Q: The target is DNA endonuclease VII from Caudoviricetes, with this sequence: MPRKLARSQIRPVALRLYAAQGSVCALCGKAIDLTEKGSIVLDHDHVTGLVRGALHRSCNAAEGKVANAAGRWGAKSMAYDAIIPWLENLLAYLRQPPTDYIYPTHVTPEEARVLRNAKERKARATRKARQVVRRSHDNLG

The starting minibinder is: GPPRPGTPEGLRAERRRFAARIEEVLVEGLKDVPDEDLEEFLRLATNPEFAAILRRAVERIRRERAARAR

This is the structural model for those sequences.
Amino acid sequence: MPRKLARSQIRPVALRLYAAQGSVCALCGKAIDLTEKGSIVLDHDHVTGLVRGALHRSCNAAEGKVANAAGRWGAKSMAYDAIIPWLENLLAYLRQPPTDYIYPTHVTPEEARVLRNAKERKARATRKARQVVRRSHDNLG
Amino acid sequence: GPPRPGTPEGLRAERRRFAARIEEVLVEGLKDVPDEDLEEFLRLATNPEFAAILRRAVERIRRERAARAR
């Protein structure tokens, strides 16, 4: 039977779950600096109220932002049964190899080099043209 | 004198100071947790370094409880 926690139990339960998690945040897998005030958060499912695990404060916030964006803009539903499949597809999508196409406005390293060389040639030509004009002006005096 | 930062001795000293700070956090965070739940915490701790810190914290809590009961 699930047991509703007293408010005073939030921190001890967060520490208990942290210990059980191998002393890492359940999302990023890295240790939480417990000496920093507010660094560890007891996370829960907002639909059921059930506690899920111990997270960094930042990872808890990041999960909320990711879920919100995925729901509002991606799946067009804030239900977890819509959000989770969309996120699973996102991860698979990001892992797949990209195409051989390069987007037209992207500047490749080679294109950046060509642009710099063209700028240098133009700057040299401009300085040379100014020298020619200056010498012509000096000779009219 | 104190070990210089960045040396092996300095790094060990920093780790000990950090562990002592974690122990204090655990003592404060668990001071009102019943003994049966403290035993559960000890059983669930899978990281050995953290488990050692947790064990010291629980021992301190128990000593303080025993002193108050006398």

A: All structures and binding effects here are computed rather than measured.

Q: In the first round, if we make P8E+V33D+F50L in the binder, do we lose predicted affinity?

A: Yes, it falls sharply, and no reliable complex emerges. P8 has no steady target contact, but loop residue V33 rests on target P12, and F50 in helix 3 covers target Y18, A19, S23 and L34. Charging one nonpolar contact and shrinking another could both hurt, though the mutations cannot be judged separately.

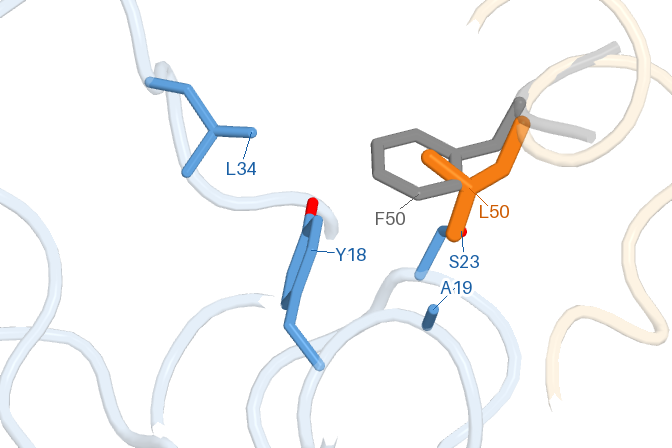
F50L is overlaid on the earlier pose beside target Y18, A19, S23 and L34, with the old side chain gray, the new one orange and the target blue. Throughout, dashed lines are the polar contacts of just the one model drawn; the text goes by what most predictions agree on, which may be fewer bonds.

Q: Is predicted binding better after F41L, or not?

A: It is far worse. F41, in helix 2, lies against target P12 and R16, and with leucine the binder has no dependable placement. Leucine is also hydrophobic, so that property alone appears insufficient here.

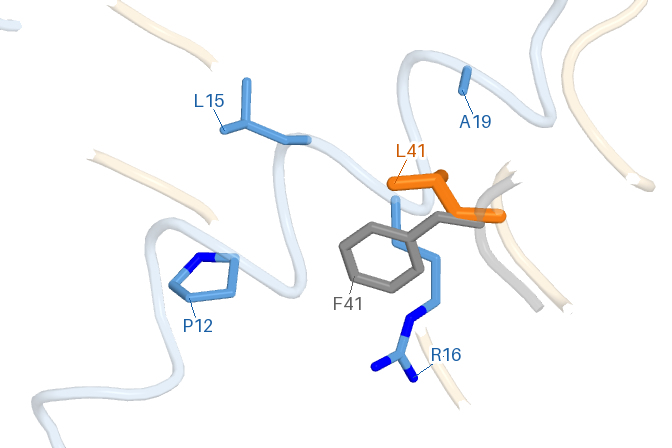
F41L is shown with target P12, L15, R16 and A19.

Q: Would the G29A variant be preferred over the working design, still the starting sequence, for engaging the target?

A: Yes, it is predicted to bind better. Glycine in helix 1 only grazes target R11, P12 and L15, whereas alanine settles against R11. Its methyl group probably fills a little space and steadies the helix. Although binder V25 loses target T35 and binder N47 loses target G22, G29A joins the working design.

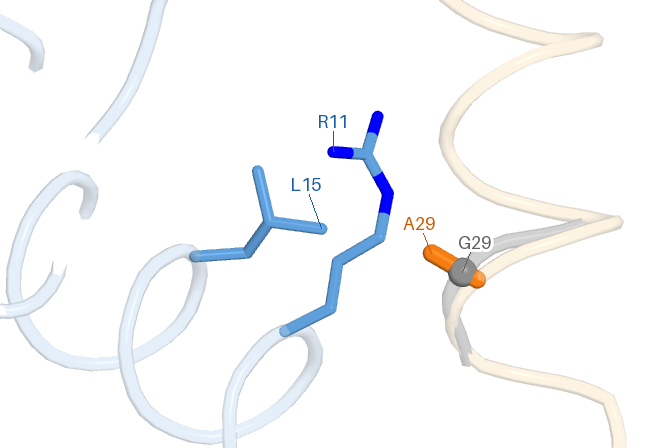
G29A is shown with target R11 and L15.

Q: If the binder also carried F41I, would its predicted binding get stronger?

A: Yes, much stronger, and F41I is carried forward. In the working design F41 touches target L15, R16 and A19, while isoleucine keeps only R16. The contacts do not explain the gain. Shape may matter, though the earlier leucine variant also lacked G29A, so the comparison is imperfect.

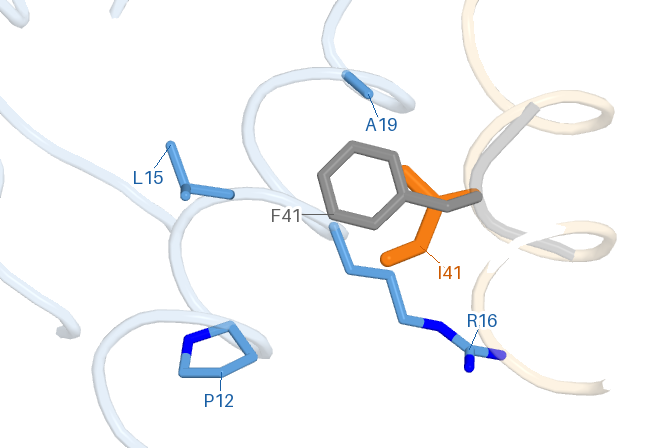
F41I is shown with target P12, L15, R16 and A19.

Q: Does E40W+I41Q+A45L cost us predicted affinity?

A: Yes, a great deal, leaving no trustworthy pose. Binder E40 forms a salt bridge with target R16, I41 leans on the same arginine, and loop residue A45 just brushes target A19. Removing the charge, making position 41 polar and adding bulk are all possible causes.

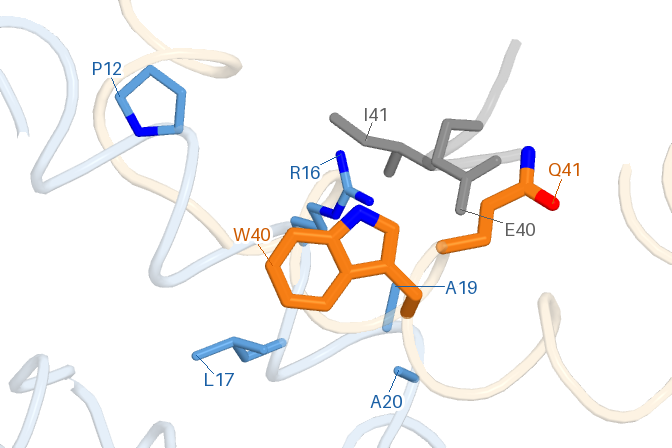
E40W+I41Q is overlaid on the earlier pose beside target P12, R16, L17, A19 and A20.

Q: Is modelled binding better after E28D?

A: Not better; it is about unchanged. E28 in helix 1 has no lasting target contact, while the shorter aspartate forms a salt bridge with target R11. Such a pair may gain little over contact with water. The mutation is set aside.

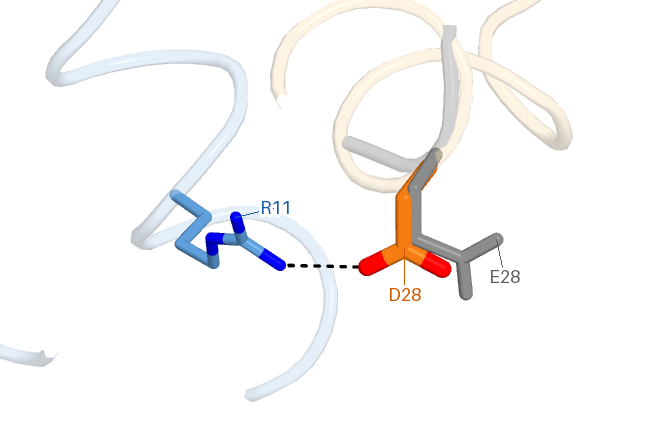
E28D is shown with target R11.

Q: Would P8E+I22E+K31R be preferred over the working design?

A: No, neither is predicted to bind better, so nothing changes. All three sit in helix 1, where positions 8 and 31 make no steady target contact before or after. I22 touches target L34 and T35, and glutamate retains only L34. Binder V25 picks up T35 as binder F18 loses it. Position 22 seems able to take a polar side chain.

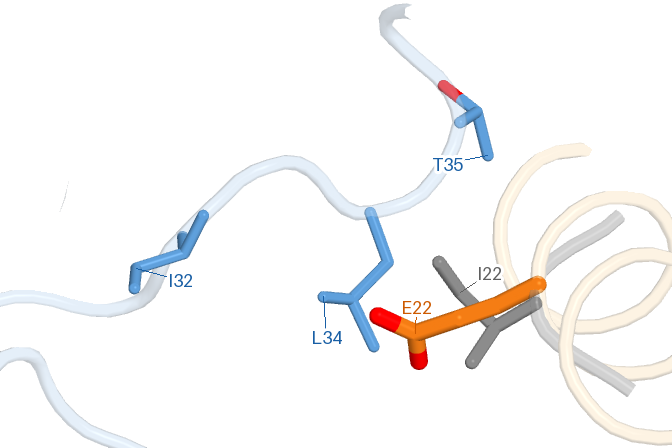
I22E is shown with target I32, L34 and T35.

Q: With F18H+I22T+E28D, would binding be expected to strengthen?

A: Yes, and all three enter the working design. In helix 1, histidine keeps the phenylalanine's contacts with target D33 and T35 and adds a hydrogen bond to D33. Threonine holds target L34 but gives up T35, and D28 again pairs with target R11. Elsewhere, binder L44 gains target A19 and binder F50 loses L34.

A polar ring suits a neighboring aspartate, and E28D alone was neutral, so the hydrogen bond is a plausible contributor. Its effect is not isolated, however.

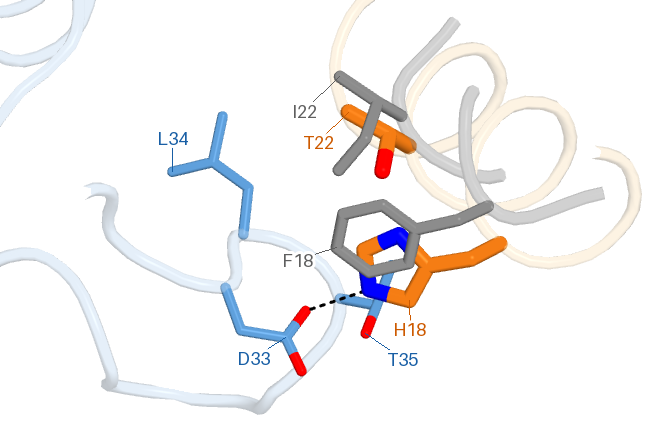
F18H+I22T is shown with target D33, L34 and T35.

Q: If we make V33G, do we lose predicted affinity?

A: No, it is roughly kept. The binder's loop lets go of target P12, while binder I41 gains target L15 and binder L30 loses it. The valine's contact appears dispensable, but with no improvement, V33 stays.

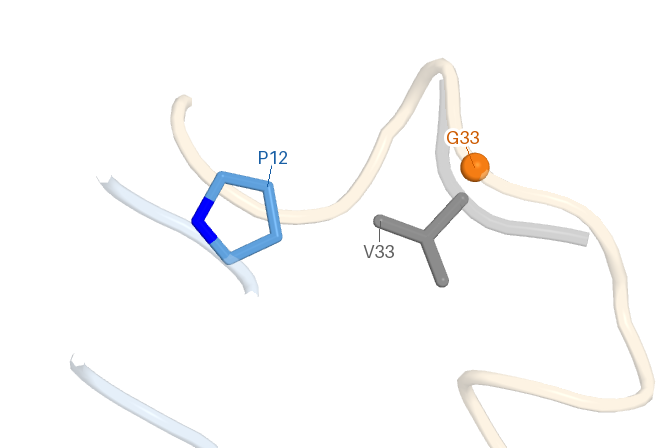
V33G is shown with target P12.

Q: Is computed binding better after L26Q, or not?

A: It is far worse, with no convincing bound arrangement. L26 in helix 1 meets target L15, leucine against leucine. Glutamine probably puts a polar amide where it sheds water without finding a hydrogen-bond partner.

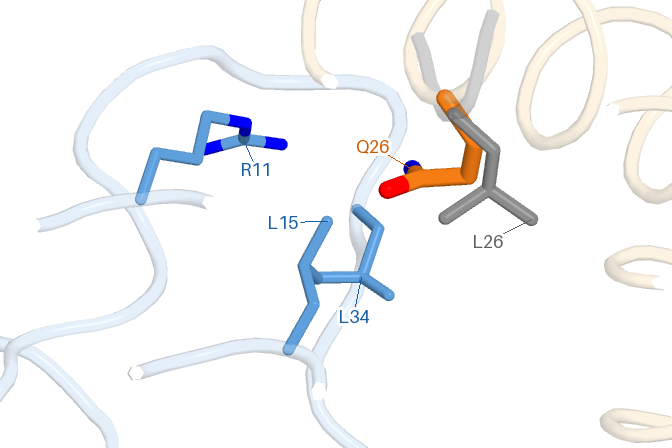
L26Q is shown with target R11, L15 and L34.

Q: Would the A29V variant engage the target better than the working design?

A: No, they are predicted to bind about equally. Alanine touches target R11, and valine also reaches P12 and L15. Valine's lower preference for helices may offset the extra packing. Alanine remains.

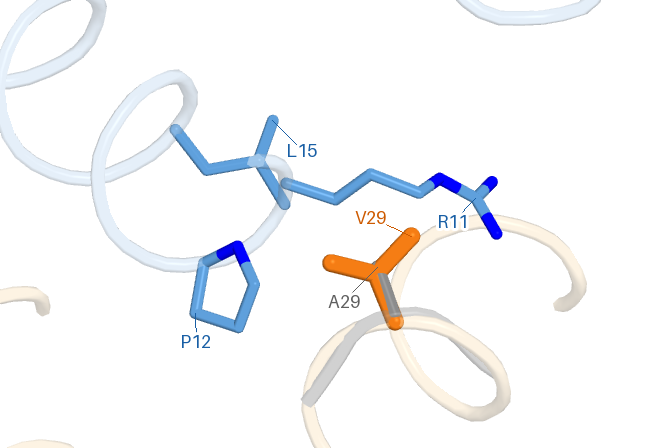
A29V is shown with target R11, P12 and L15.

Q: If the binder carried I41M, would its predicted binding get stronger?

A: No, it would stay about the same, so I41 is retained. Methionine keeps target R16 and adds L15, while binder F50 regains target L34 and binder L44 loses target A19. Since an unbranched chain does as well, isoleucine's branching is apparently not required.

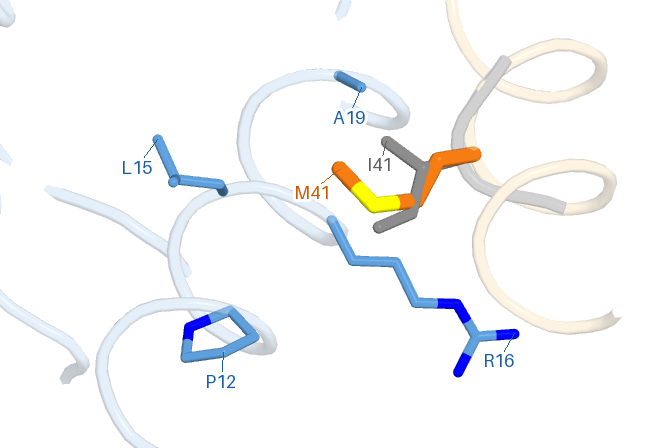
I41M is shown with target P12, L15, R16 and A19.

Q: Do we lose predicted affinity with T22P+A29V+D37P?

A: Yes, it drops steeply. Position 22 shifts from target L34 to T35, V29 again touches target R11, P12 and L15, and position 37 in helix 2 loses its faint contact with target R16. Binder V25 gains T35, but H18 loses both T35 and target D33, hydrogen bond included. A29V alone was neutral, so suspicion falls on the prolines, which lack the backbone NH that helices use.

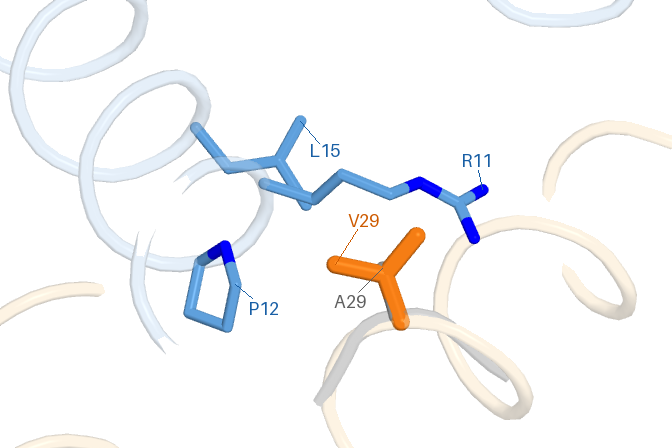
A29V is shown with target R11, P12 and L15.

Q: Does R21T make predicted binding better?

A: No, it is essentially unchanged. Both arginine and threonine at this helix 1 position lie against target T35, suggesting that neither length nor positive charge is needed. The working design keeps R21.

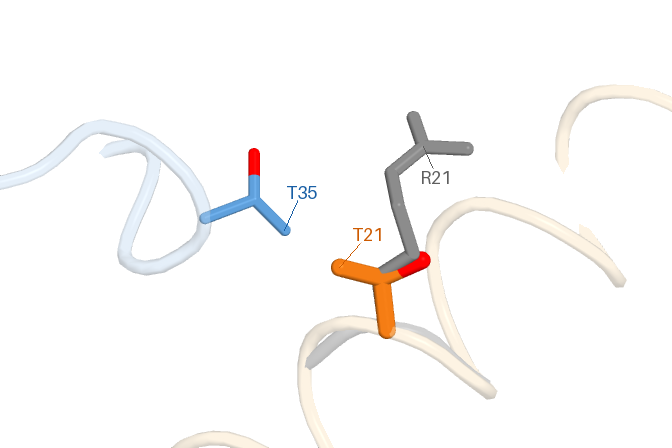
R21T is shown with target T35.

Q: Would L44A be preferred over the working design?

A: No, the predictions favor neither, and L44 stays. This helix 2 leucine spans target R16, A19 and A20, whereas alanine reaches only A20. Meanwhile, binder T46 hydrogen-bonds to the backbone of target A19 and G22, and binder F50 regains target L34. These contacts may make up for the lost packing.

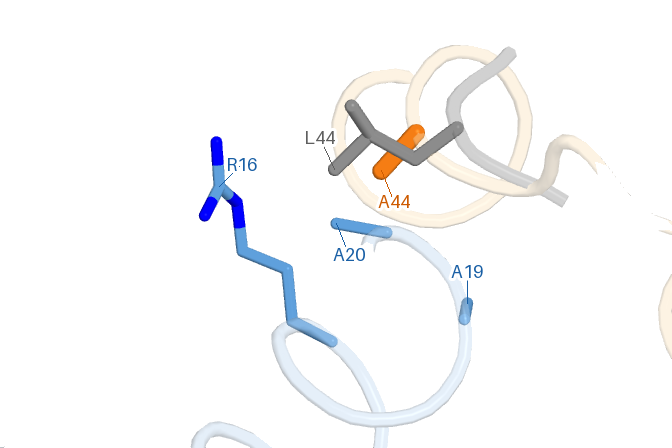
L44A is shown with target R16, A19 and A20.

Q: And with L44Q, would modelled binding get stronger?

A: No, it would again be similar, so leucine remains. Glutamine keeps target R16 and A20 but loses A19. The same T46 hydrogen bonds appear, and binder N47 touches target G22. Position 44 seems to tolerate both a small and a polar replacement.

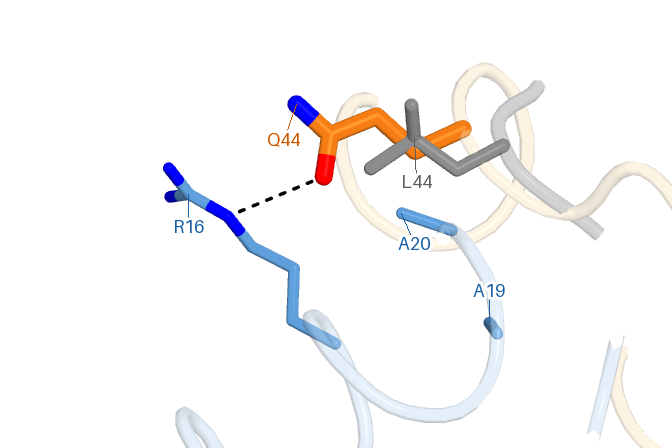
L44Q is shown with target R16, A19 and A20.

Q: If we make H18R+T22I+I41F, does predicted affinity fall?

A: Yes, heavily, and the complex can no longer be modelled with confidence. The mutations replace the histidine bonded to target D33, the threonine on target L34 and the isoleucine on target R16. Reversing the earlier F41I gain probably contributes, but I22 and F41 coexisted in the starting design, so the arginine may matter too.

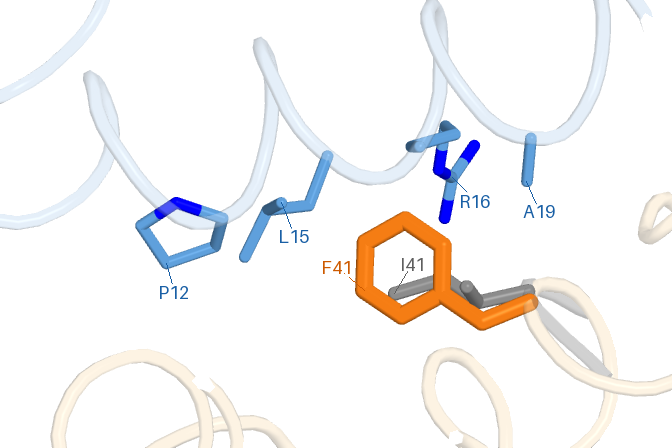
I41F is overlaid on the earlier pose beside target P12, L15, R16 and A19.

Q: Is predicted binding better after A29R, or not?

A: It is worse, so A29 stays. Arginine keeps the contact with target R11 and adds L15, but brings a positive charge close to R11, and binder D28 loses its salt bridge there. Since uncharged valine was tolerated, repulsion is a likely cause, perhaps along with arginine's length.

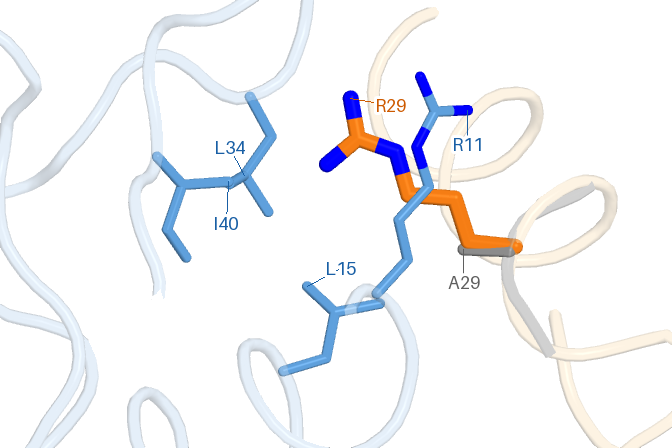
A29R is shown with target R11, L15, L34 and I40.

Q: Which design is best overall?

A: The one carrying F18H+I22T+E28D+G29A+F41I, which has a confidently modelled interface and is predicted to bind far better than the start: GPPRPGTPEGLRAERRRHAARTEEVLVDALKDVPDEDLEEILRLATNPEFAAILRRAVERIRRERAARAR

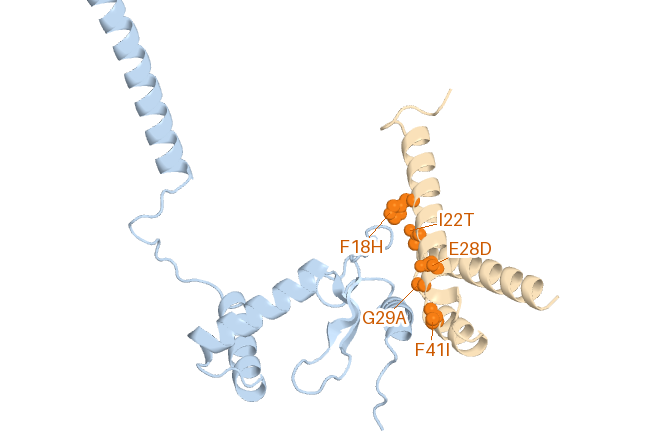
The final complex is shown with the target pale blue, the binder pale orange and the side chains that differ from the start as orange spheres.

Q: What does this target want from a binder?

A: The predictions favor nonpolar packing along the target helix that runs through R11, P12, L15, R16, A19 and A20. On the binder, that means leucine at 26 against L15, isoleucine or methionine at 41 against R16, and alanine or valine at 29 beside R11. Binder L30 and F50 also cover this helix, though neither is tested alone.

Around that patch, the best design offers complementary polar groups: H18 toward target D33, D28 toward target R11, and E40 near target R16. Their individual benefits are unproven. Binder positions 21, 22, 33 and 44 accept some smaller or more polar residues.

The predictions argue against glutamine at 26, leucine or phenylalanine at 41, arginine at 29 and, less certainly, prolines within the helices. Extra contacts alone do not ensure stronger predicted binding, and the shape and charge of each side chain appear to matter more.